Researcher: The target is a YcfA family protein from Actinomycetes, or possibly one domain of it: MIPIDKRVKSLIKALEGQGWRCKESRKGFMCYPPDVNQTPVAIHKTPSDSRWYKNTLSQLRRRGFTE

The starting binder is a nanobody: DVQLVESGGGLVQPGGSLRLSCAASGFTSSINSMGWFRQAPGKEREFIGAIFIEFDFPYYAVSEKGRFTISRDNSKNTLYLQMNSLRPEDTAVYYCAAGPTDSPAFNAESVKYWGQGTLVTVSS

Computed backbone of the complex, before any changes:
């Protein structure tokens, strides 16, 4: 069982609150936007560095995520 | 540098099945995802589906209706596309693609490596 970073836990909750559908895998989440024509974003449970997390947020925002 | 080589294309009758293979070689530690696109004559390249290498399952384009299955052999860096119940509309060049380690999404803009393509023709 891989522990989930606190920022990632909060992010998943926020995404689901905005209509995203997040499917958990062993190492992360595959998060599907509310718009079914947009591709999902992969989110690791334990991001290795801030660049990865920043890139993830960028992709989420491009698909309509707000915070 | 990563090379992707597709194989398994060919002529098949409607209702038939084919399995495409894509072998990745070279600096494969530089990729985190592999997937399939296709391009029918006169059309734009269309996403079919992909897998992030460290995740347990593939995902597919919304338009995909369950006839295609993506799988991967981790020990060989080989991606497969199993195509069932083929129709003439599936006639296209099928491309293997791979995304770089710093991209959390897989789409045409994020793909770094493309294969040469393998032709699938569905006709009686």
């Amino acid at each position: 069982m891989i522990p989930i970073d606190k920022r990632v836990k909060s992010l998943i909750k926020a995404l689901e609150g905005q209509g995203w559908r997040c499917k958990e895998s062993r190492k992360g989440f595959m998060c599907y936007p509310p718009d079914v024509n947009q591709t999902p974003v992969a989110i690791h449970k334990t991001p290795s560095d801030s660049r990865w997390y920043k890139n993830t947020l960028s992709q989420l925002r491009r698909r309509g995520f707000t915070e | 540098d990563v090379q992707l080589v597709e194989s398994g294309g060919g002529l098949v009758q409607p209702g038939g099945s084919l399995r495409l293979s894509c072998a990745a070689s070279g600096f494969t530690s530089s990729i985190n995802s592999m997937g399939w696109f296709r391009q029918a004559p006169g059309k734009e390249r269309e996403f079919i589906g992909a897998i992030f290498i460290e995740f347990d399952f593939p995902y597919y384009a919304v338009s995909e209706k369950g006839r295609f299955t993506i799988s991967r052999d981790n020990s060989k860096n080989t991606l497969y596309l199993q195509m069932n119940s083929l129709r003439p509309e599936d006639t296209a060049v099928y491309y293997c693609a791979a995304g770089p380690t710093d991209s959390p999404a897989f789409n045409a803009e994020s793909v770094k490596y493309w294969g040469q393509g393998t032709l699938v023709t569905v006709s009686s």

Where do they meet?

Modeller: All structures and binding outcomes here are computed, not measured. Numbering runs sequentially along each chain, without an antibody scheme. The binder's CDR2 aromatics cover target strands around Met30 and Ala42, while CDR3 reaches the target helix bearing Asn55 and Gln59. Each variant is built on the parent sequence, the best design so far, and only an improvement replaces it.

Researcher: In the binder, Phe52 rests on target Met30 and Ala42, and Asp102 has a backbone hydrogen bond to target Asn55. Pro104 pairs backbones with target Ala42 and lies against the helix. Are Phe52→Glu, Asp102→Trp and Pro104→Arg together an improvement or a regression?

Modeller: A large predicted regression, with no reliable pose. Placing charges at two packed positions may be costly, though no change is isolated.

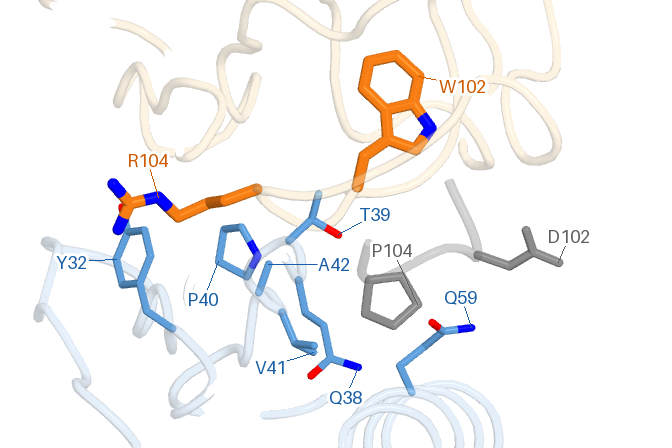
Pro104→Arg and Asp102→Trp overlaid on the earlier pose, with old side chains gray, new ones orange and target residues, including Ala42 and Gln59, blue. Dashes in these pictures mark polar contacts in a single prediction; only those that persist from model to model count as bonds in the text.

Researcher: Would Phe52→Tyr, on that same patch, with Lys112→Asp, which changes a residue lacking steady contact, be preferred over the parent sequence?

Modeller: No, the parent sequence is predicted to bind better. The variant's placement is uncertain, so contacts cannot say why.

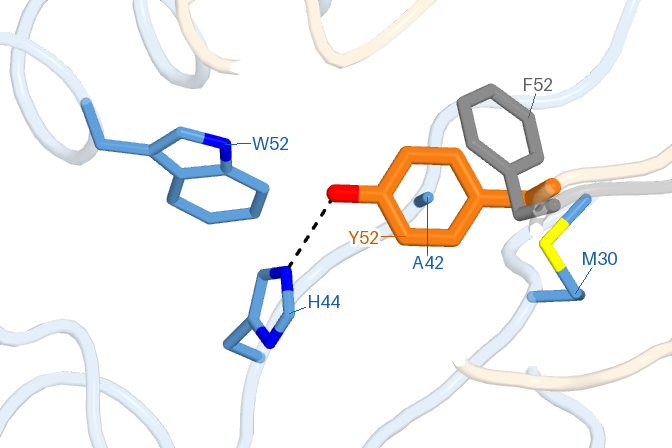
Phe52→Tyr beside target Met30, Ala42 and His44.

Researcher: Binder Asp56 grazes target Ser25 and Arg26. With Asp56→Ser and Phe52→Pro, would binding suffer?

Modeller: Yes, predicted binding suffers badly, and no clear pose emerges. Proline probably cannot replace an aromatic ring against target Met30, and may distort the backbone.

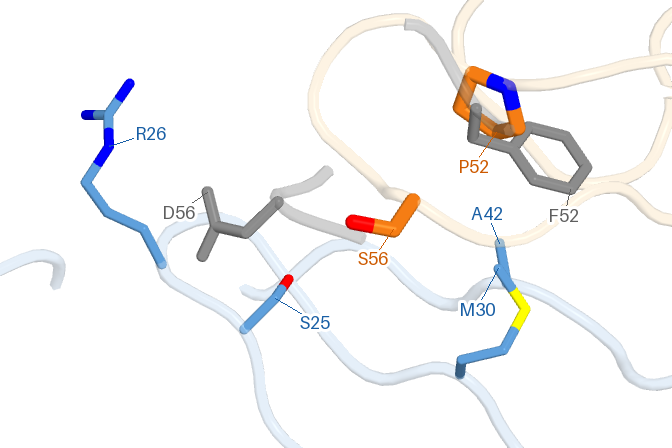
Phe52→Pro and Asp56→Ser with target Ser25, Arg26, Met30 and Ala42.

Researcher: Binder Ala105 sits against target Gln59. Is Ala105→Leu a gain or a loss?

Modeller: A large computed loss, without a dependable pose. There may be too little room for leucine.

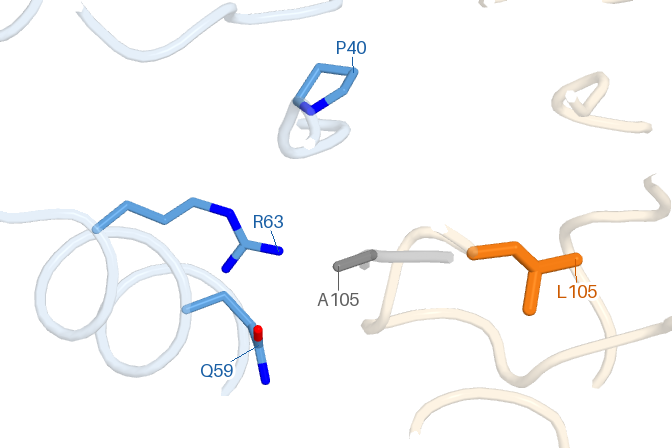
Ala105→Leu overlaid on the earlier pose, near target Pro40, Gln59 and Arg63.

Researcher: Binder Pro104 nestles among target Trp52, Asn55, Thr56 and Gln59. Is binding impaired by Pro104→Glu?

Modeller: Yes, severely in the prediction, which finds no settled pose. Glutamate likely loosens the loop and brings charge into a sheltered spot.

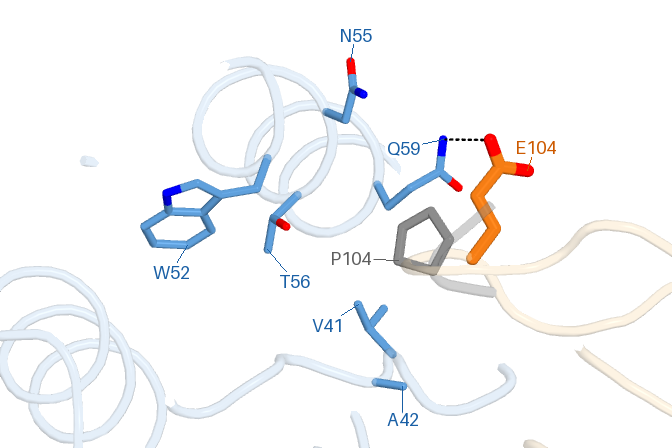
Pro104→Glu among target Ala42, Trp52, Thr56 and Gln59.

Researcher: Binder Phe106 skims target Thr39. With Phe106→Glu, Ala105→Leu and Lys112→Asp, would the complex be more or less stable?

Modeller: Less stable, as modelled, with its arrangement unresolved. Leucine may again crowd the site, but its share is unknown.

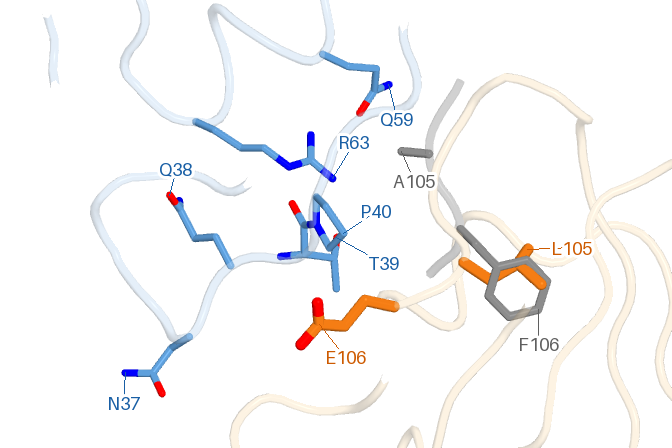
Phe106→Glu and Ala105→Leu overlaid on the earlier pose, near target Thr39, Gln59 and Arg63.

Researcher: Binder Glu54 leans on target Lys27, while binder Ser110 has no lasting contact. Do Glu54→Asp, Pro104→Ile and Ser110→Ala improve binding or set it back?

Modeller: They set predicted binding back, leaving no trustworthy pose. Losing proline's fit against the helix is one possible cause.

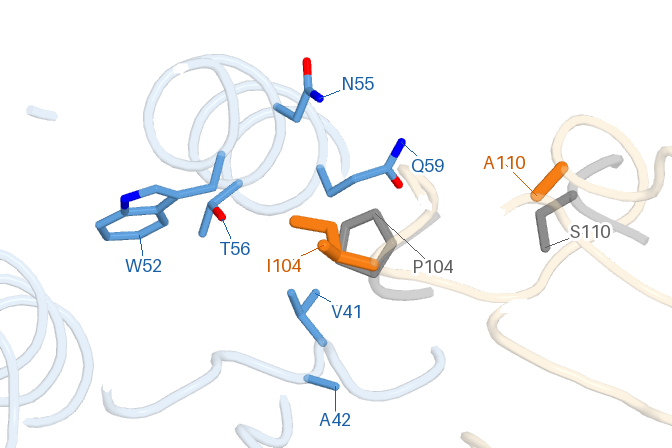
Pro104→Ile and Ser110→Ala with target Ala42, Asn55 and Gln59.

Researcher: Would Pro104→Phe alone, at that helix contact, be preferred?

Modeller: No, the parent sequence is expected to bind far better. The variant has no convincing placement, perhaps because phenylalanine overfills proline's niche.

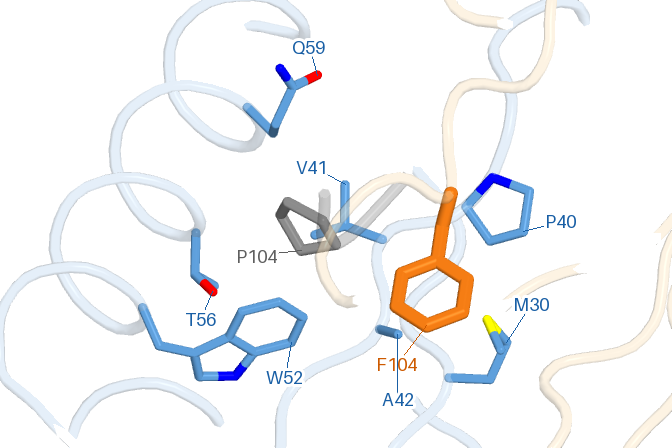
Pro104→Phe overlaid on the earlier pose, near target Val41, Trp52 and Thr56.

Researcher: If Phe52→Tyr, over target Met30 and Ala42, came with Asp102→Gly, beside target Asn55, would binding suffer?

Modeller: No, predicted binding improves, and this becomes the parent sequence. Tyr52 keeps the packing and Gly102 the backbone bond. Binder Phe55 gains target Lys27 and Ile43, and binder Phe106 gains a backbone hydrogen bond to target Thr39, while binder Phe57 leaves target Ser25. Glycine may help CDR3 settle, though neither change is tested alone.

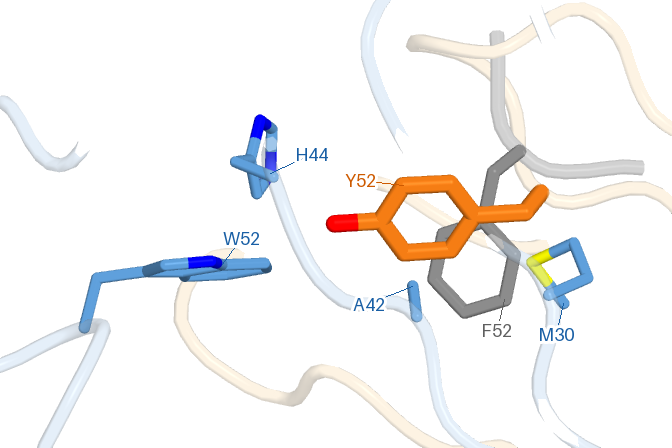
Phe52→Tyr with target Met30, Ala42, His44 and Trp52.

Researcher: Binder Pro104 now also touches target Val41, and binder Ser110 remains free. Is Pro104→Val with Ser110→Glu a gain or a loss?

Modeller: A predicted loss. The binder shifts, Val104 has no steady contact, and Glu110 only brushes target Arg62. The backbone bonds to target Asn55 and Thr39 disappear, as does binder Ala105's packing, suggesting that proline braces this loop arrangement.

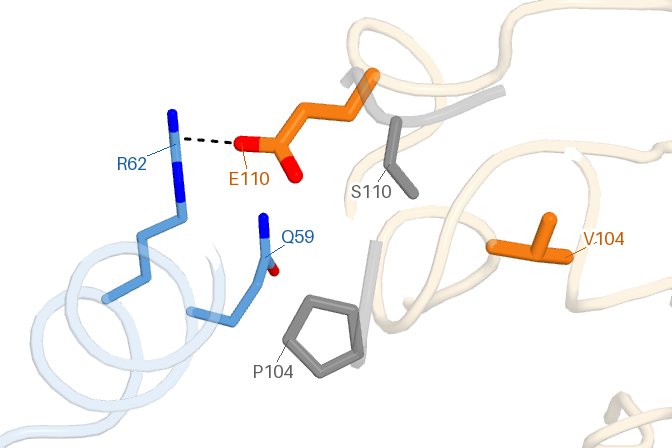
Pro104→Val and Ser110→Glu near target Gln59 and Arg62, with the old binder overlaid on the new pose.

Researcher: Binder Glu54 now lies against target His44. Does Glu54→Asp with Ser110→Glu impair binding?

Modeller: Yes, greatly, by the prediction. With no reliable pose, the cause stays open.

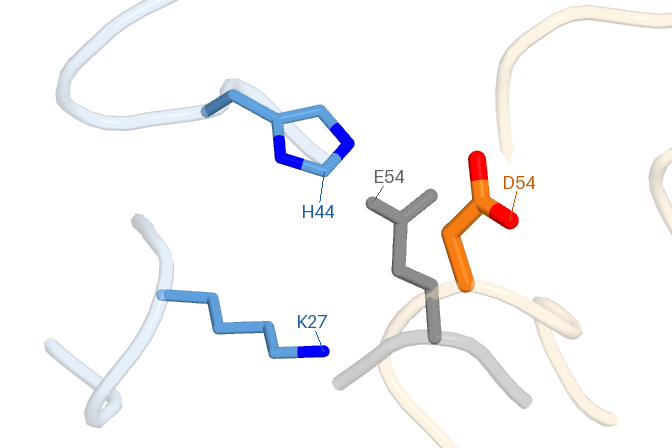
Glu54→Asp beside target Lys27 and His44.

Researcher: Binder Ser103 makes no steady contact, unlike the neighbouring proline. Would Ser103→Thr with Pro104→Val make the complex more or less stable?

Modeller: Less stable, as computed. Thr103 stays free, Val104 merely grazes target Pro40, and binder Gly102 loses its bond to target Asn55. Valine seems not to reproduce proline's fit.

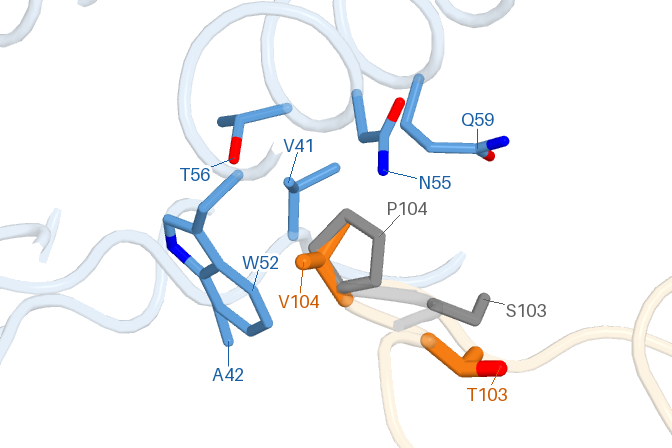
Pro104→Val and Ser103→Thr with target Val41, Ala42 and Asn55.

Researcher: Binder Tyr52 covers target Met30 and Ala42. Is Tyr52→Phe with Pro104→Val and Lys112→Asp an improvement or a regression?

Modeller: A steep predicted regression, with no clear pose. Losing the hydroxyl and the proline ring could both contribute.

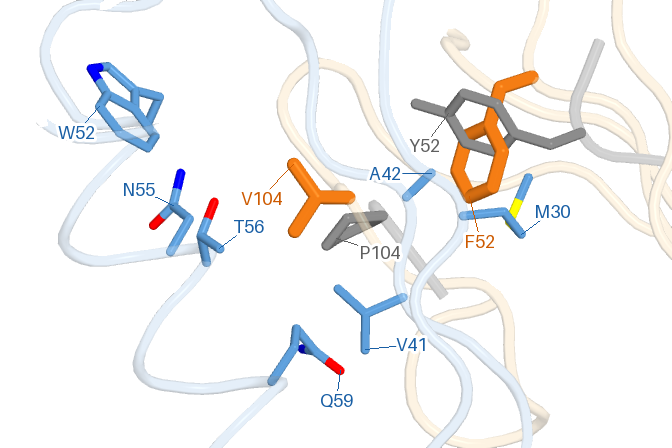
Pro104→Val and Tyr52→Phe with target Met30, Ala42 and Gln59.

Researcher: Binder Phe106 has its backbone bond to target Thr39, and binder Asn107 lightly touches target Thr39 and Arg63. Would Tyr52→Phe, Phe106→Asp and Asn107→Thr be preferred?

Modeller: No, the predictions strongly favor the parent sequence. The variant cannot be placed reliably, so the reason is unclear.

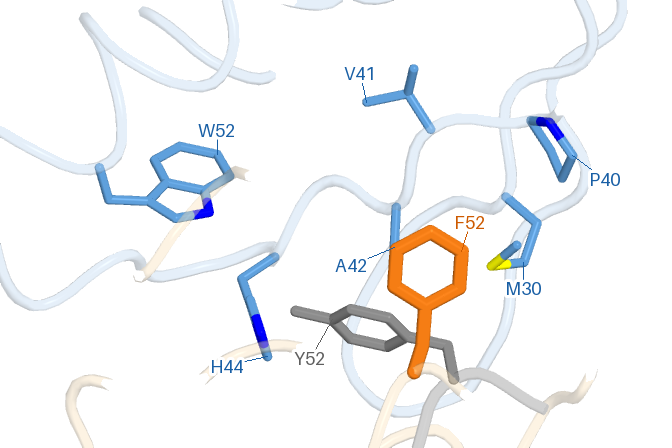
Tyr52→Phe near target Met30, Pro40, Ala42 and His44.

Researcher: Would binding suffer from Asn107→His alone, at that light contact?

Modeller: No, it is predicted to improve, and His107 joins the parent sequence. It brushes target Gln59 as well as Thr39 and Arg63, while binder Pro104 trades packing on target Trp52 for Ala42. The ring may nudge the loop, but such faint contacts explain little.

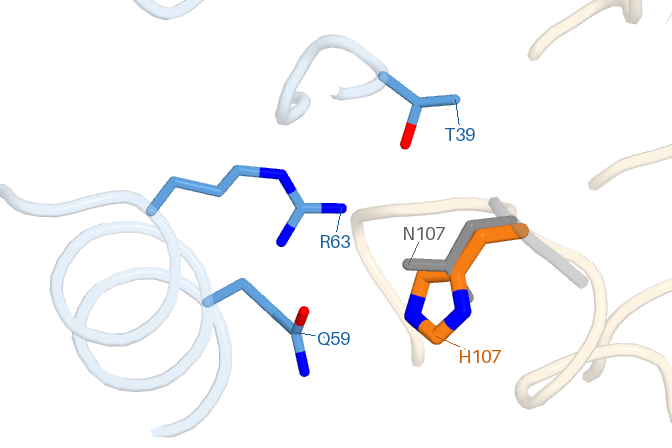
Asn107→His beside target Thr39, Gln59 and Arg63.

Researcher: Is Phe106→Asp alone, at the backbone bond to target Thr39, a gain or a loss?

Modeller: A large predicted loss, although Asp106 hydrogen-bonds to target Thr39 and forms a salt bridge with target Arg63. The pose moves, and binder Tyr52 exchanges a hydrogen bond to target His44 for bonds to the target backbone at Pro40 and Ala42. Binder Phe47 and Phe55 lose target Thr39 and Ile43, respectively. Here the new polar contacts apparently fail to repay the rearrangement.

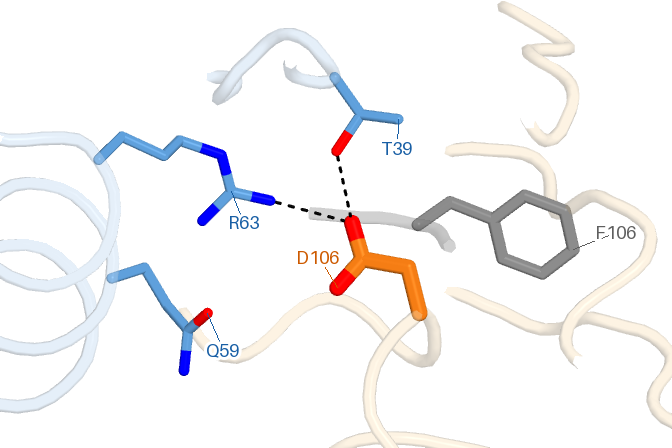
Phe106→Asp with target Thr39, Gln59 and Arg63.

Researcher: Neither Ser103 nor Ser110 steadily touches the target. Is binding impaired by Ser103→Thr with Ser110→Glu?

Modeller: Yes, modelled binding falls sharply. Thr103 remains free and Glu110 skims target Gln59 and Arg62. Binder Glu54 gains a hydrogen bond to target His44, but binder Tyr52 comes off target Met30, which may matter more.

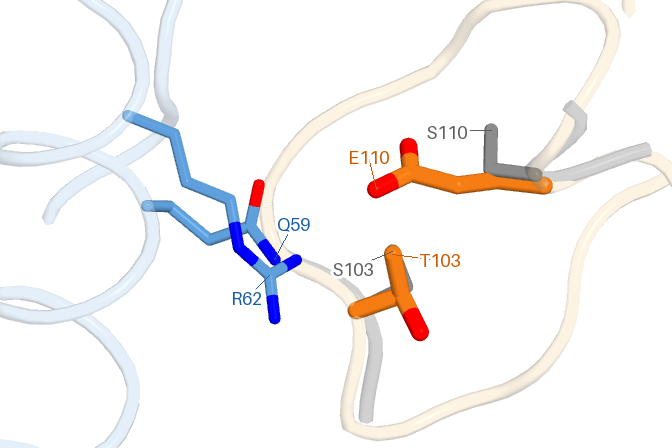
Ser110→Glu and Ser103→Thr with target Gln59 and Arg62.

Researcher: Binder Glu54 still meets target His44, Pro104 the target strand and helix, and Phe106 target Thr39. With Glu54→Asp, Pro104→Val and Phe106→Asp, is the complex more or less stable?

Modeller: More stable in the prediction, so all three enter the parent sequence. The pose shifts: Asp54 packs against and hydrogen-bonds to target His44, while Val104 and Asp106 have no steady contacts. Binder Ser30 reaches target Asp49, and binder Tyr52 swaps its bond to target His44 for packing and backbone bonding at target Pro40. Binder Phe47 and Phe55 again lose target Thr39 and Ile43. Each change also appears in losing variants, so the benefit probably depends on the combination and its new pose.

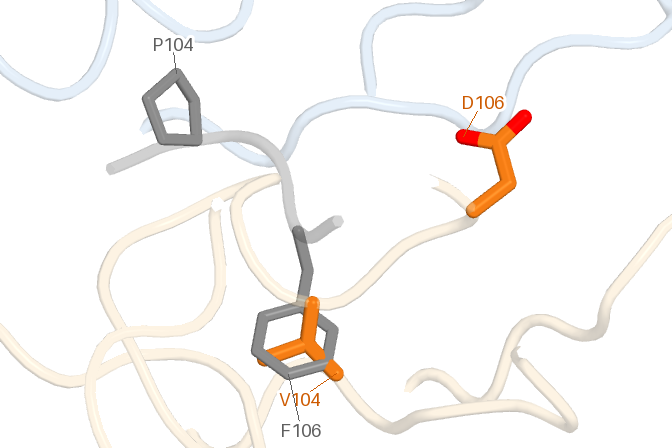
Pro104→Val and Phe106→Asp, with the old binder overlaid on the new pose.

Researcher: Binder Tyr59 now rests on target Thr39. Is Tyr59→Phe an improvement or a regression?

Modeller: A large predicted regression, with no dependable pose. The hydroxyl seems important, though the packing contact does not explain why.

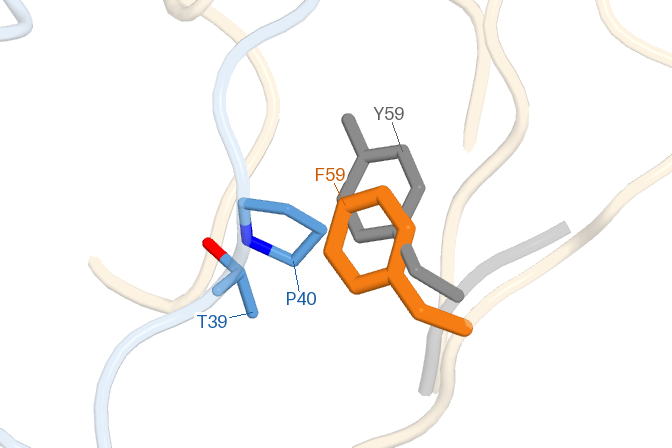
Tyr59→Phe overlaid on the earlier pose, near target Thr39 and Pro40.

Researcher: Which design is best overall?

Modeller: The one carrying Phe52→Tyr, Glu54→Asp, Asp102→Gly, Pro104→Val, Phe106→Asp and Asn107→His. It has a confidently modelled interface and is predicted to bind far better than the start: DVQLVESGGGLVQPGGSLRLSCAASGFTSSINSMGWFRQAPGKEREFIGAIYIDFDFPYYAVSEKGRFTISRDNSKNTLYLQMNSLRPEDTAVYYCAAGPTGSVADHAESVKYWGQGTLVTVSS

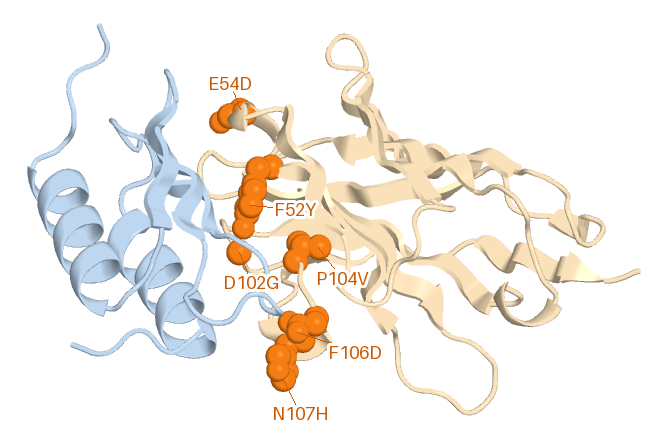
The final complex, with the target pale blue, the binder pale orange and side chains that differ from the start as orange spheres.

Researcher: What does this target want from a binder?

Modeller: The predictions favor aromatics at binder positions 52, 55 and 57 around target Met30, with Tyr52 also bonding to the target backbone. Alongside them, they favor a short hydrogen-bonding Asp54 at target His44 and tyrosine at binder position 59 against target Thr39.

In the final pose, CDR3 supplies largely polar contacts. Thr101 bonds to the backbone of target Ala42, Gly102 makes a backbone bond to target Arg63, and acidic Glu109 and small, polar Ser110 hold target Arg62.

On the binder, the predictions disfavor leucine at 105 and phenylalanine at 59. Variants with a nonaromatic residue at 52, glutamate at 110 or aspartate at 112 also lose, though always with other changes present. Replacing Pro104 or Phe106 is favored only when Val104, Asp106 and Asp54 come together, so judge such changes by the whole interface they produce.